# Substitutions in a nanobody against a Paenibacillus BIG2 domain-containing protein

Target, a BIG2 domain-containing protein from Paenibacillus (possibly a single domain of it): MRNHGKKKITVGVEDTRTLRIPLKPGLSVLKCISGNAEVLECTHDRTTVSITGLRPGVTTVCVIIGANGRPAMQLVYAVRVVEQDEE

Starting nanobody, numbered sequentially along the chain: EVQLVESGGGLVRAGGSLRLSCAASLRPSDRPSIIIGWFRQDPGKEREFVAAIFWIDGDTSYPDSVKGRFTISKDNARNAVYLQMNNLKPEDTAVYYCAVGGFELRSESSYKYWGQGTQVTVSS

Folding the sequences together gives this model.
Amino acid sequence: MRNHGKKKITVGVEDTRTLRIPLKPGLSVLKCISGNAEVLECTHDRTTVSITGLRPGVTTVCVIIGANGRPAMQLVYAVRVVEQDEE
Amino acid sequence: EVQLVESGGGLVRAGGSLRLSCAASLRPSDRPSIIIGWFRQDPGKEREFVAAIFWIDGDTSYPDSVKGRFTISKDNARNAVYLQMNNLKPEDTAVYYCAVGGFELRSESSYKYWGQGTQVTVSS
């Protein structure tokens, strides 16, 4: 796994973590893309991305940012999905 | 280190077409987070954004000056990116560079690795 400059995020299986995306004025989140849909899924609104863990593993979430449907930037999060502890 | 090699430049009359190629030495682990772009440069000027493609999903972006005439595409098997340039105009004359980066697709400074460039000359 290559992780230069990427933010690292941990999410539990069946948990959802919501990230507020740093945006320059006039920009919004256009889409999010899971690097491995078996490990996690993501959804978004204009300013946030929500990551739901599905199965233990490591992958990425790519966040496409832009205006008026035109992409301008990409952010990448390295995400580790872990099993939750239980007794 | 990423190595980039452009090819396909040359001399063409206005209204003609050229197809540029960019061979990239990409590692599979780097591909999901890669943007590959084409820029062009007139002597004495800053590089101008021409096209970009997001490797993860193949989505593309173009400035208005080339939209509808230029098409960027990728070939996963060859680790290559192409720029199809149609209806060329004399103002398209420039050295064309491919580049790998970055987080801002139109910002020259966000691209880390660059090719050597290939000359495109469009005559009247």
């Amino acid at each position: 796994m290559r992780n230069h400059g990427k933010k690292k995020i941990t999410v539990g299986v069946e948990d959802t973590r919501t990230l507020r995306i740093p945006l320059k004025p006039g920009l919004s989140v256009l889409k999010c893309i899971s690097g491995n849909a078996e490990v996690l899924e993501c959804t978004h609104d204009r300013t946030t991305v929500s990551i739901t863990g599905l199965r233990p593993g490591v992958t990425t979430v790519c966040v496409i940012i832009g205006a008026n449907g035109r992409p301008a930037m990409q952010l990448v999060y390295a995400v580790r999905v872990v099993e939750q502890d239980e007794e | 280190e990423v190595q980039l090699v452009e090819s396909g430049g040359g001399l063409v009359r206005a209204g003609g077409s050229l197809r540029l190629s960019c061979a990239a030495s990409l590692r599979p682990s780097d591909r999901p987070s890669i943007i590959i772009g084409w820029f062009r440069q007139d002597p004495g000027k800053e590089r101008e954004f021409v096209a970009a493609i997001f490797w993860i999903d193949g989505d593309t972006s173009y400035p208005d000056s080339v939209k509808g005439r230029f098409t960027i595409s990728k070939d996963n098997a060859r680790n290559a990116v192409y720029l199809q340039m149609n209806n060329l105009k004399p103002e398209d004359t420039a050295v064309y560079y491919c580049a790998v980066g970055g987080f801002e697709l139109r910002s020259e400074s966000s691209y880390k690795y660059w090719g050597q460039g290939t000359q495109v000359t469009v005559s009247s």

All structures and binding outcomes here are computed predictions, not measurements.

## Variant 1

The starting nanobody is the first reference. It is changed by serine 33 to histidine (CDR1), aspartate 59 to serine (CDR2) and glutamate 108 to isoleucine (CDR3). Ser33 packs against target Val76 and hydrogen-bonds through its backbone to target Gln74. Asp59 forms a salt bridge with target Lys31, and Glu108 has no steady contact.

Predicted binding improves, and this becomes the reference. His33 keeps serine's contacts and reaches target Thr60, adding packing and a hydrogen bond. Ser59 gives up the salt bridge, Ile108 makes no steady contact, and binder Phe54 gains target Met73. Histidine's longer reach may help, but its effect is not isolated.

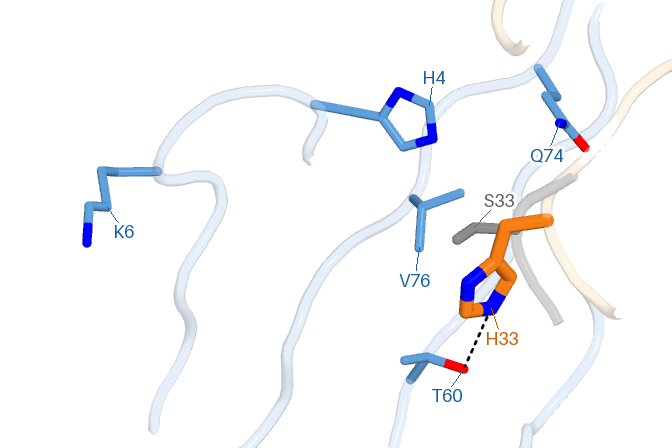
Serine 33 to histidine, with the old side chain gray, the new one orange, and target residues including Thr60, Gln74 and Val76 blue. Throughout, dashed lines are the polar contacts of just the one model drawn; the discussion ignores those that don't recur across predictions.

## Variant 2

Should the binder carry leucine 105 to phenylalanine, replacing a CDR3 residue that packs against target Pro71 and Ala72 and pairs backbones with Ala72, its predicted affinity will fall. No reliable bound arrangement emerges. The ring may suit this spot less well than leucine, which stays.

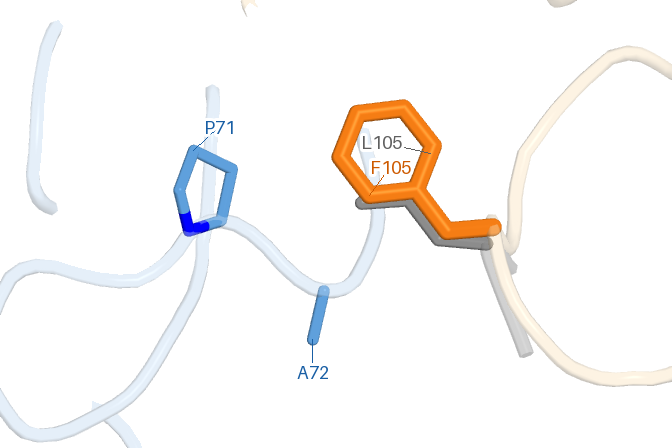
Leucine 105 to phenylalanine, with target Pro71 and Ala72.

## Variant 3

The substitutions are isoleucine 56 to serine (CDR2) and serine 110 to threonine (CDR3). Ile56 lies against target Ile33 and Cys62, while Ser110 has no lasting contact.

Modelled binding underperforms the reference, so neither is kept. Ser56 retains Ile33 but loses Cys62, and Thr110 adds no contact. A small polar side chain probably covers this hydrophobic patch poorly.

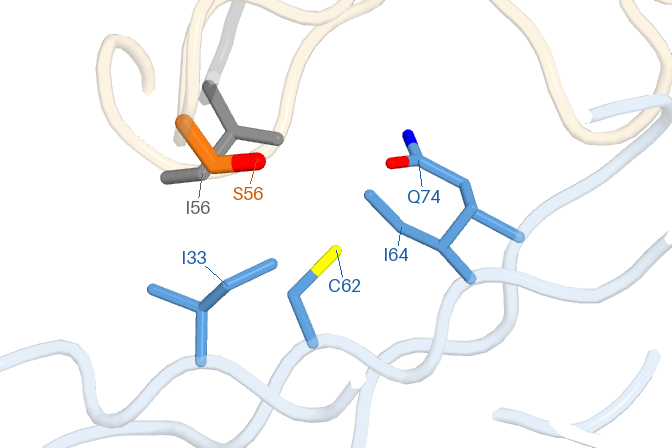
Isoleucine 56 to serine, with target Ile33, Cys62 and Ile64.

## Variant 4

The binder is changed by arginine 27 to phenylalanine, at a CDR1 position with no steady target contact. No net effect on binding is predicted. The ring finds no partner either, which likely explains this, and the reference stands.

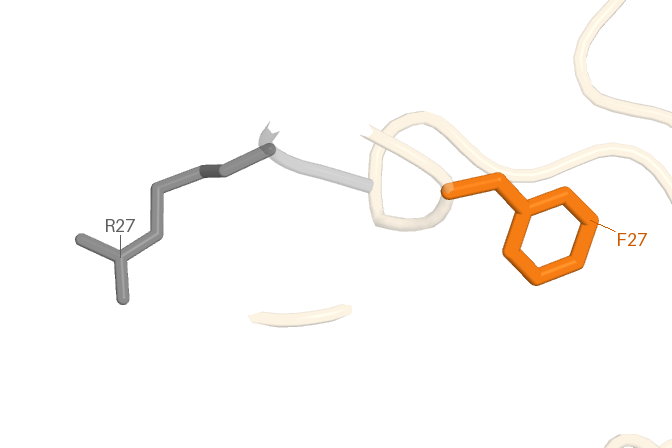
Arginine 27 to phenylalanine, with the old binder laid onto the new pose and no target residue close enough to draw.

## Variant 5

Should the binder carry isoleucine 56 to tyrosine, at the position resting on target Ile33 and Cys62, its affinity is expected to fall. The complex cannot be modelled with confidence, and Ile56 stays. With the serine result, this suggests a preference for a medium-sized aliphatic side chain.

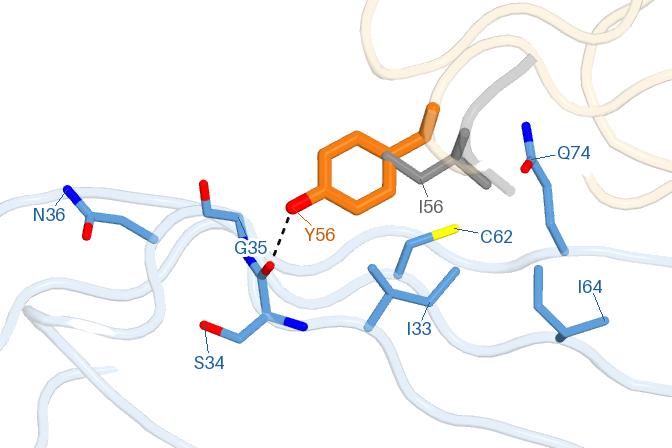
Isoleucine 56 to tyrosine, with target Ile33, Cys62 and Ile64.

## Variant 6

This variant combines phenylalanine 103 to glutamine with leucine 105 to phenylalanine, both in CDR3. Phe103 touches target His4 and pairs backbones with target Gln74. Leu105 sits against target Pro71 and Ala72.

Its computed binding trails the reference, and it is dropped. Gln103 loses His4, but both backbone pairings survive and Phe105 keeps leucine's contacts. The contacts give no clear cause, though Phe105 was also unfavorable alone.

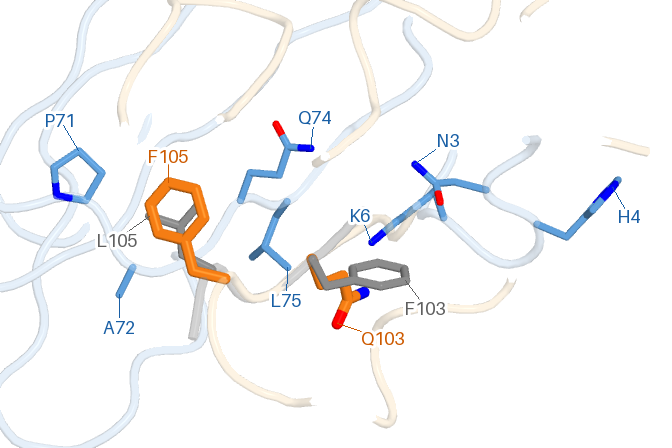
Phenylalanine 103 to glutamine and leucine 105 to phenylalanine, with target His4, Pro71, Ala72 and Gln74.

## Variant 7

The binder is changed by aspartate 30 to tyrosine, replacing a CDR1 residue with no lasting hold on the target. Predicted binding is essentially unchanged. Tyr30 gains no steady contact, so the position seems peripheral, and the substitution is not kept.

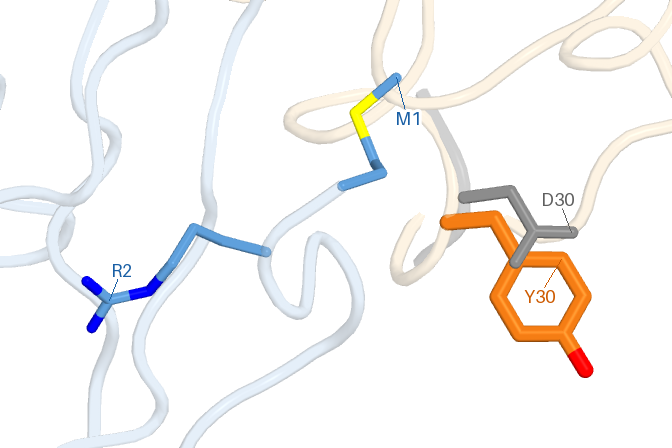
Aspartate 30 to tyrosine, with target Met1 and Arg2.

## Variant 8

Should the binder carry arginine 106 to glutamate, at a CDR3 position with no steady contact in the reference, its predicted affinity will rise. This becomes the reference.

Glu106 forms a salt bridge with target Arg70, which also gains hydrogen bonds to binder Ser61 and the backbone of binder Tyr62. Binder Lys67 no longer sits close to Arg70's like charge. Reversing the charge probably turns an unfavorable neighborhood for this arginine into an attractive one.

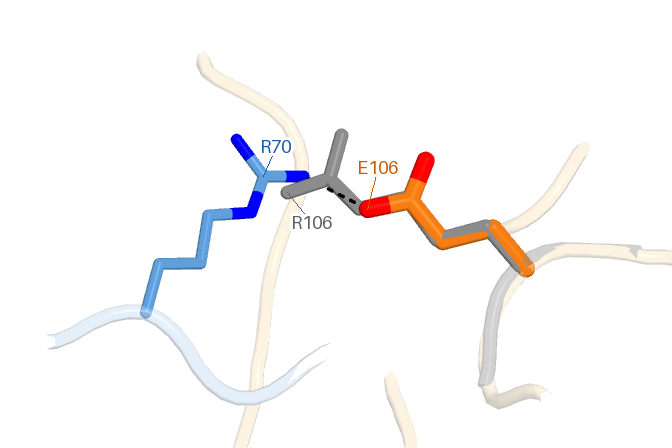
Arginine 106 to glutamate, with target Arg70.

## Variant 9

The substitutions are isoleucine 56 to leucine and tyrosine 113 to phenylalanine (CDR3). In this reference, Ile56 touches target Ile33, and Tyr113 has no steady partner.

Modelled binding parallels the reference, which stays. Leu56 touches both Ile33 and Cys62, while Phe113 adds no contact. Leucine's similar size and hydrophobicity appear to make it a fair stand-in for isoleucine.

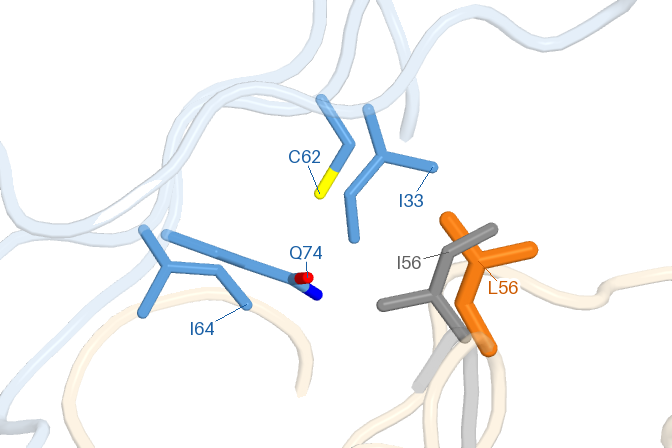
Isoleucine 56 to leucine, with target Ile33, Cys62 and Ile64.

## Variant 10

The binder is changed by phenylalanine 54 to serine (CDR2) and glycine 101 to tyrosine (CDR3). Phe54 nestles among target Ile64, Pro71, Met73 and Gln74, whereas Gly101 has no steady contact.

A large impairment of binding is predicted, and both are discarded. Ser54 offers only a hydrogen bond to Gln74, and Tyr101 finds no partner. Binder Gly102 loses its backbone hydrogen bond to Gln74, and binder Phe103 loses target Met73 and Leu75. Removing the ring is a likely cause, although Tyr101 could also disturb CDR3.

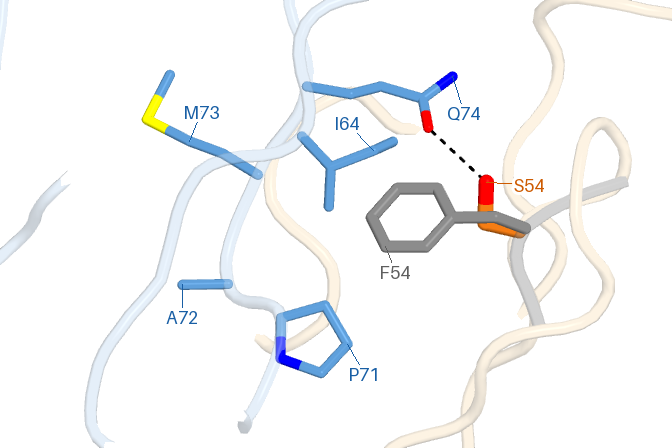
Phenylalanine 54 to serine, with target Ile64, Pro71, Met73 and Gln74.

## Variant 11

Should the binder carry aspartate 57 to tryptophan, replacing a CDR2 residue that forms a salt bridge with target Lys31 and touches target Ile33, its predicted affinity will fall sharply. Trp57 lies against both residues but cannot pair charges, and binder Phe103 loses target Met73 and Leu75. Nonpolar bulk appears to be a poor replacement for a short acid, so Asp57 stays.

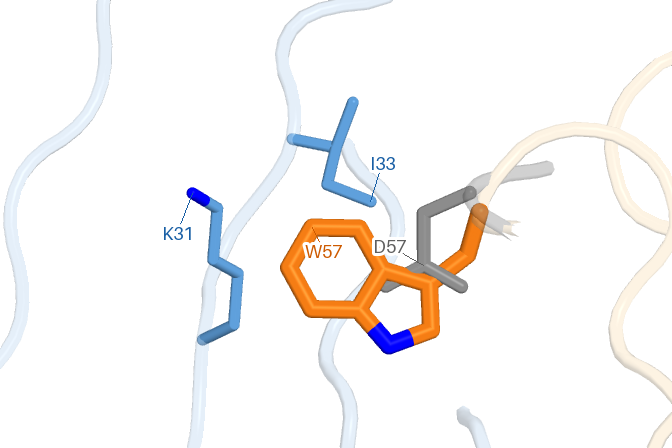
Aspartate 57 to tryptophan, with target Lys31 and Ile33.

## Variant 12

This variant has binder threonine 60 to alanine (CDR2) and phenylalanine 103 to threonine. Binder Thr60 only grazes target Pro71. Phe103 rests on target Met73 and Leu75 and pairs backbones with target Gln74.

Its computed binding outperforms the reference, which it replaces. Ala60 still grazes Pro71. Thr103 keeps the backbone pairing without the ring's packing, and binder Ile35 stops packing against Gln74. These contacts do not explain the gain, but the ring at 103 seems dispensable.

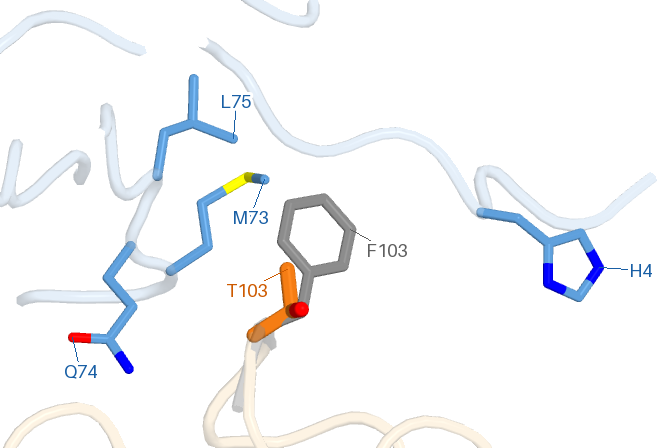
Phenylalanine 103 to threonine, with target Met73, Gln74 and Leu75.

## Variant 13

The binder is changed by aspartate 57 to glutamate, lengthening the acid that meets target Lys31 and Ile33. Predicted binding weakens, and Asp57 stays. Glu57 keeps the salt bridge and the packing, and binder Ile56 regains target Cys62, so no lost contact accounts for the decline. The longer, more flexible side chain may cost more to hold in place.

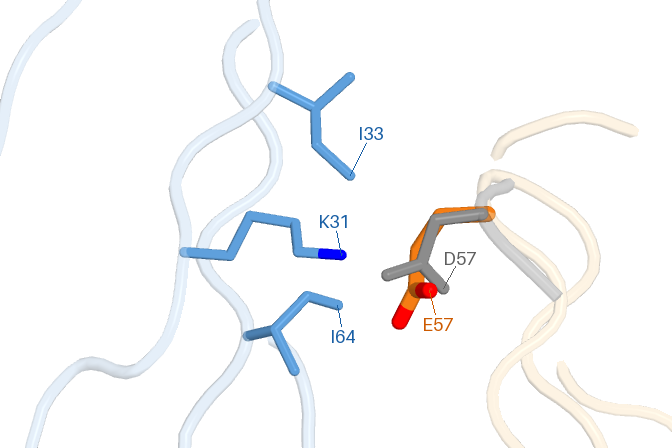
Aspartate 57 to glutamate, with target Lys31, Ile33 and Ile64.

## Variant 14

Should the binder carry isoleucine 35 to alanine, at a CDR1 position that just brushes target Gln74, its affinity is expected to rise. This becomes the reference.

Ala35 is similarly marginal. Elsewhere, binder Phe54 gains target Ala72 and binder Ser59 settles against target Pro71. Binder His33 loses its hydrogen bond to target Thr60, and binder Leu105 its packing against Ala72. Trimming the side chain may let CDR2 seat more closely.

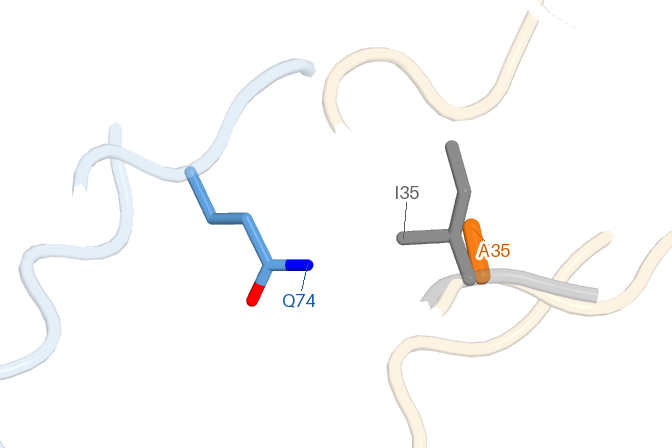
Isoleucine 35 to alanine, with target Gln74.

## Variant 15

The substitutions are isoleucine 34 to arginine (CDR1), aspartate 57 to glutamate and glycine 102 to glutamine (CDR3). Ile34 skims target Gln74, to which Gly102 makes a backbone hydrogen bond. Asp57 engages target Lys31 and Ile33.

Modelled binding falls far short of the reference, and none is kept. Arg34 and Gln102 preserve the old contacts. Glu57 touches Lys31, Ile33 and target Ile64 but forms no salt bridge. Binder His33 loses target Thr60, while binder Ile56 gains target Cys62. Glu57, unfavorable alone, probably contributes, and the other substitutions may add to the loss.

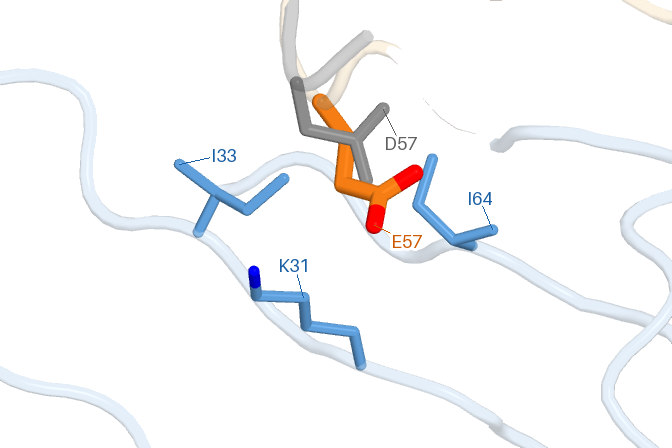
Aspartate 57 to glutamate, with target Lys31, Ile33 and Ile64.

## Variant 16

The binder is changed by phenylalanine 54 to glutamine, aspartate 57 to glutamate and serine 61 to threonine, all in CDR2. Phe54 covers target Ile64 and Pro71 through Gln74, Asp57 pairs with target Lys31, and Ser61 hydrogen-bonds to target Arg70.

Predicted binding drops steeply, so the reference stands. No dependable pose is found, and the effects cannot be separated, though the result fits the earlier losses with a polar residue at 54 and glutamate at 57.

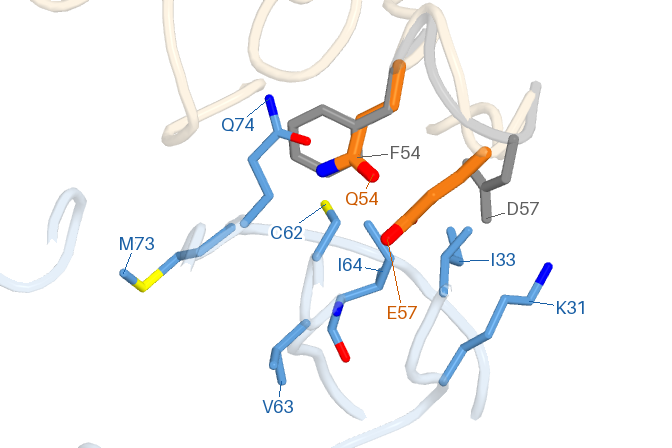
Phenylalanine 54 to glutamine and aspartate 57 to glutamate, laid onto the earlier design's pose, with target Lys31, Ile33, Ile64, Met73 and Gln74.

## The final design

Variant 14 is the best overall, with a confidently modelled interface and far better predicted binding than the start. It carries His33, Ala35, Ser59, Ala60, Thr103, Glu106 and Ile108.

Final sequence: EVQLVESGGGLVRAGGSLRLSCAASLRPSDRPHIAIGWFRQDPGKEREFVAAIFWIDGSASYPDSVKGRFTISKDNARNAVYLQMNNLKPEDTAVYYCAVGGTELESISSYKYWGQGTQVTVSS

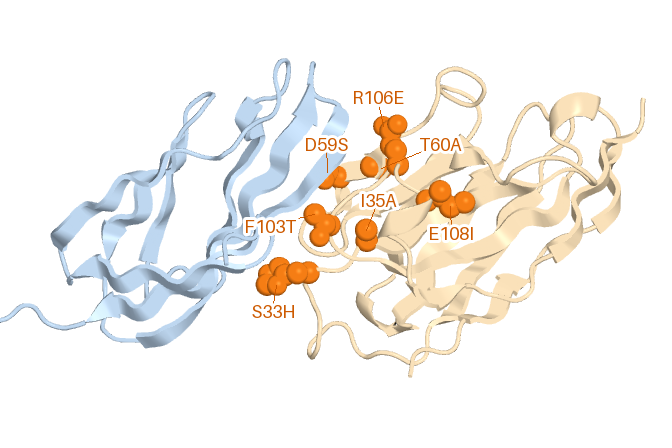
The final complex, with the target pale blue, the binder pale orange and side chains that differ from the start as orange spheres.

## What this target wants

The predictions favor a hydrophobic center with acids on either side. On the binder, that means phenylalanine at 54 against target Ile64 and Pro71 through Gln74, isoleucine or leucine at 56 against target Ile33, and leucine at 105 against target Pro71. Aspartate suits position 57, facing target Lys31. Glutamate suits 106, where it holds target Arg70 together with binder Ser61 and Tyr62.

The favored design also keeps backbone hydrogen bonds from binder positions 33, 102 and 103 to target Gln74, and from 105 to target Ala72. Binder His33 covers target Thr60, Cys62 and Val76, and alanine is preferred to isoleucine at 35.

The predictions argue against small or polar residues at 54, serine or tyrosine at 56, anything tried that is longer than aspartate at 57, phenylalanine at 105 and arginine at 106. Aromatic side chains at binder positions 27 and 30 bring no predicted gain.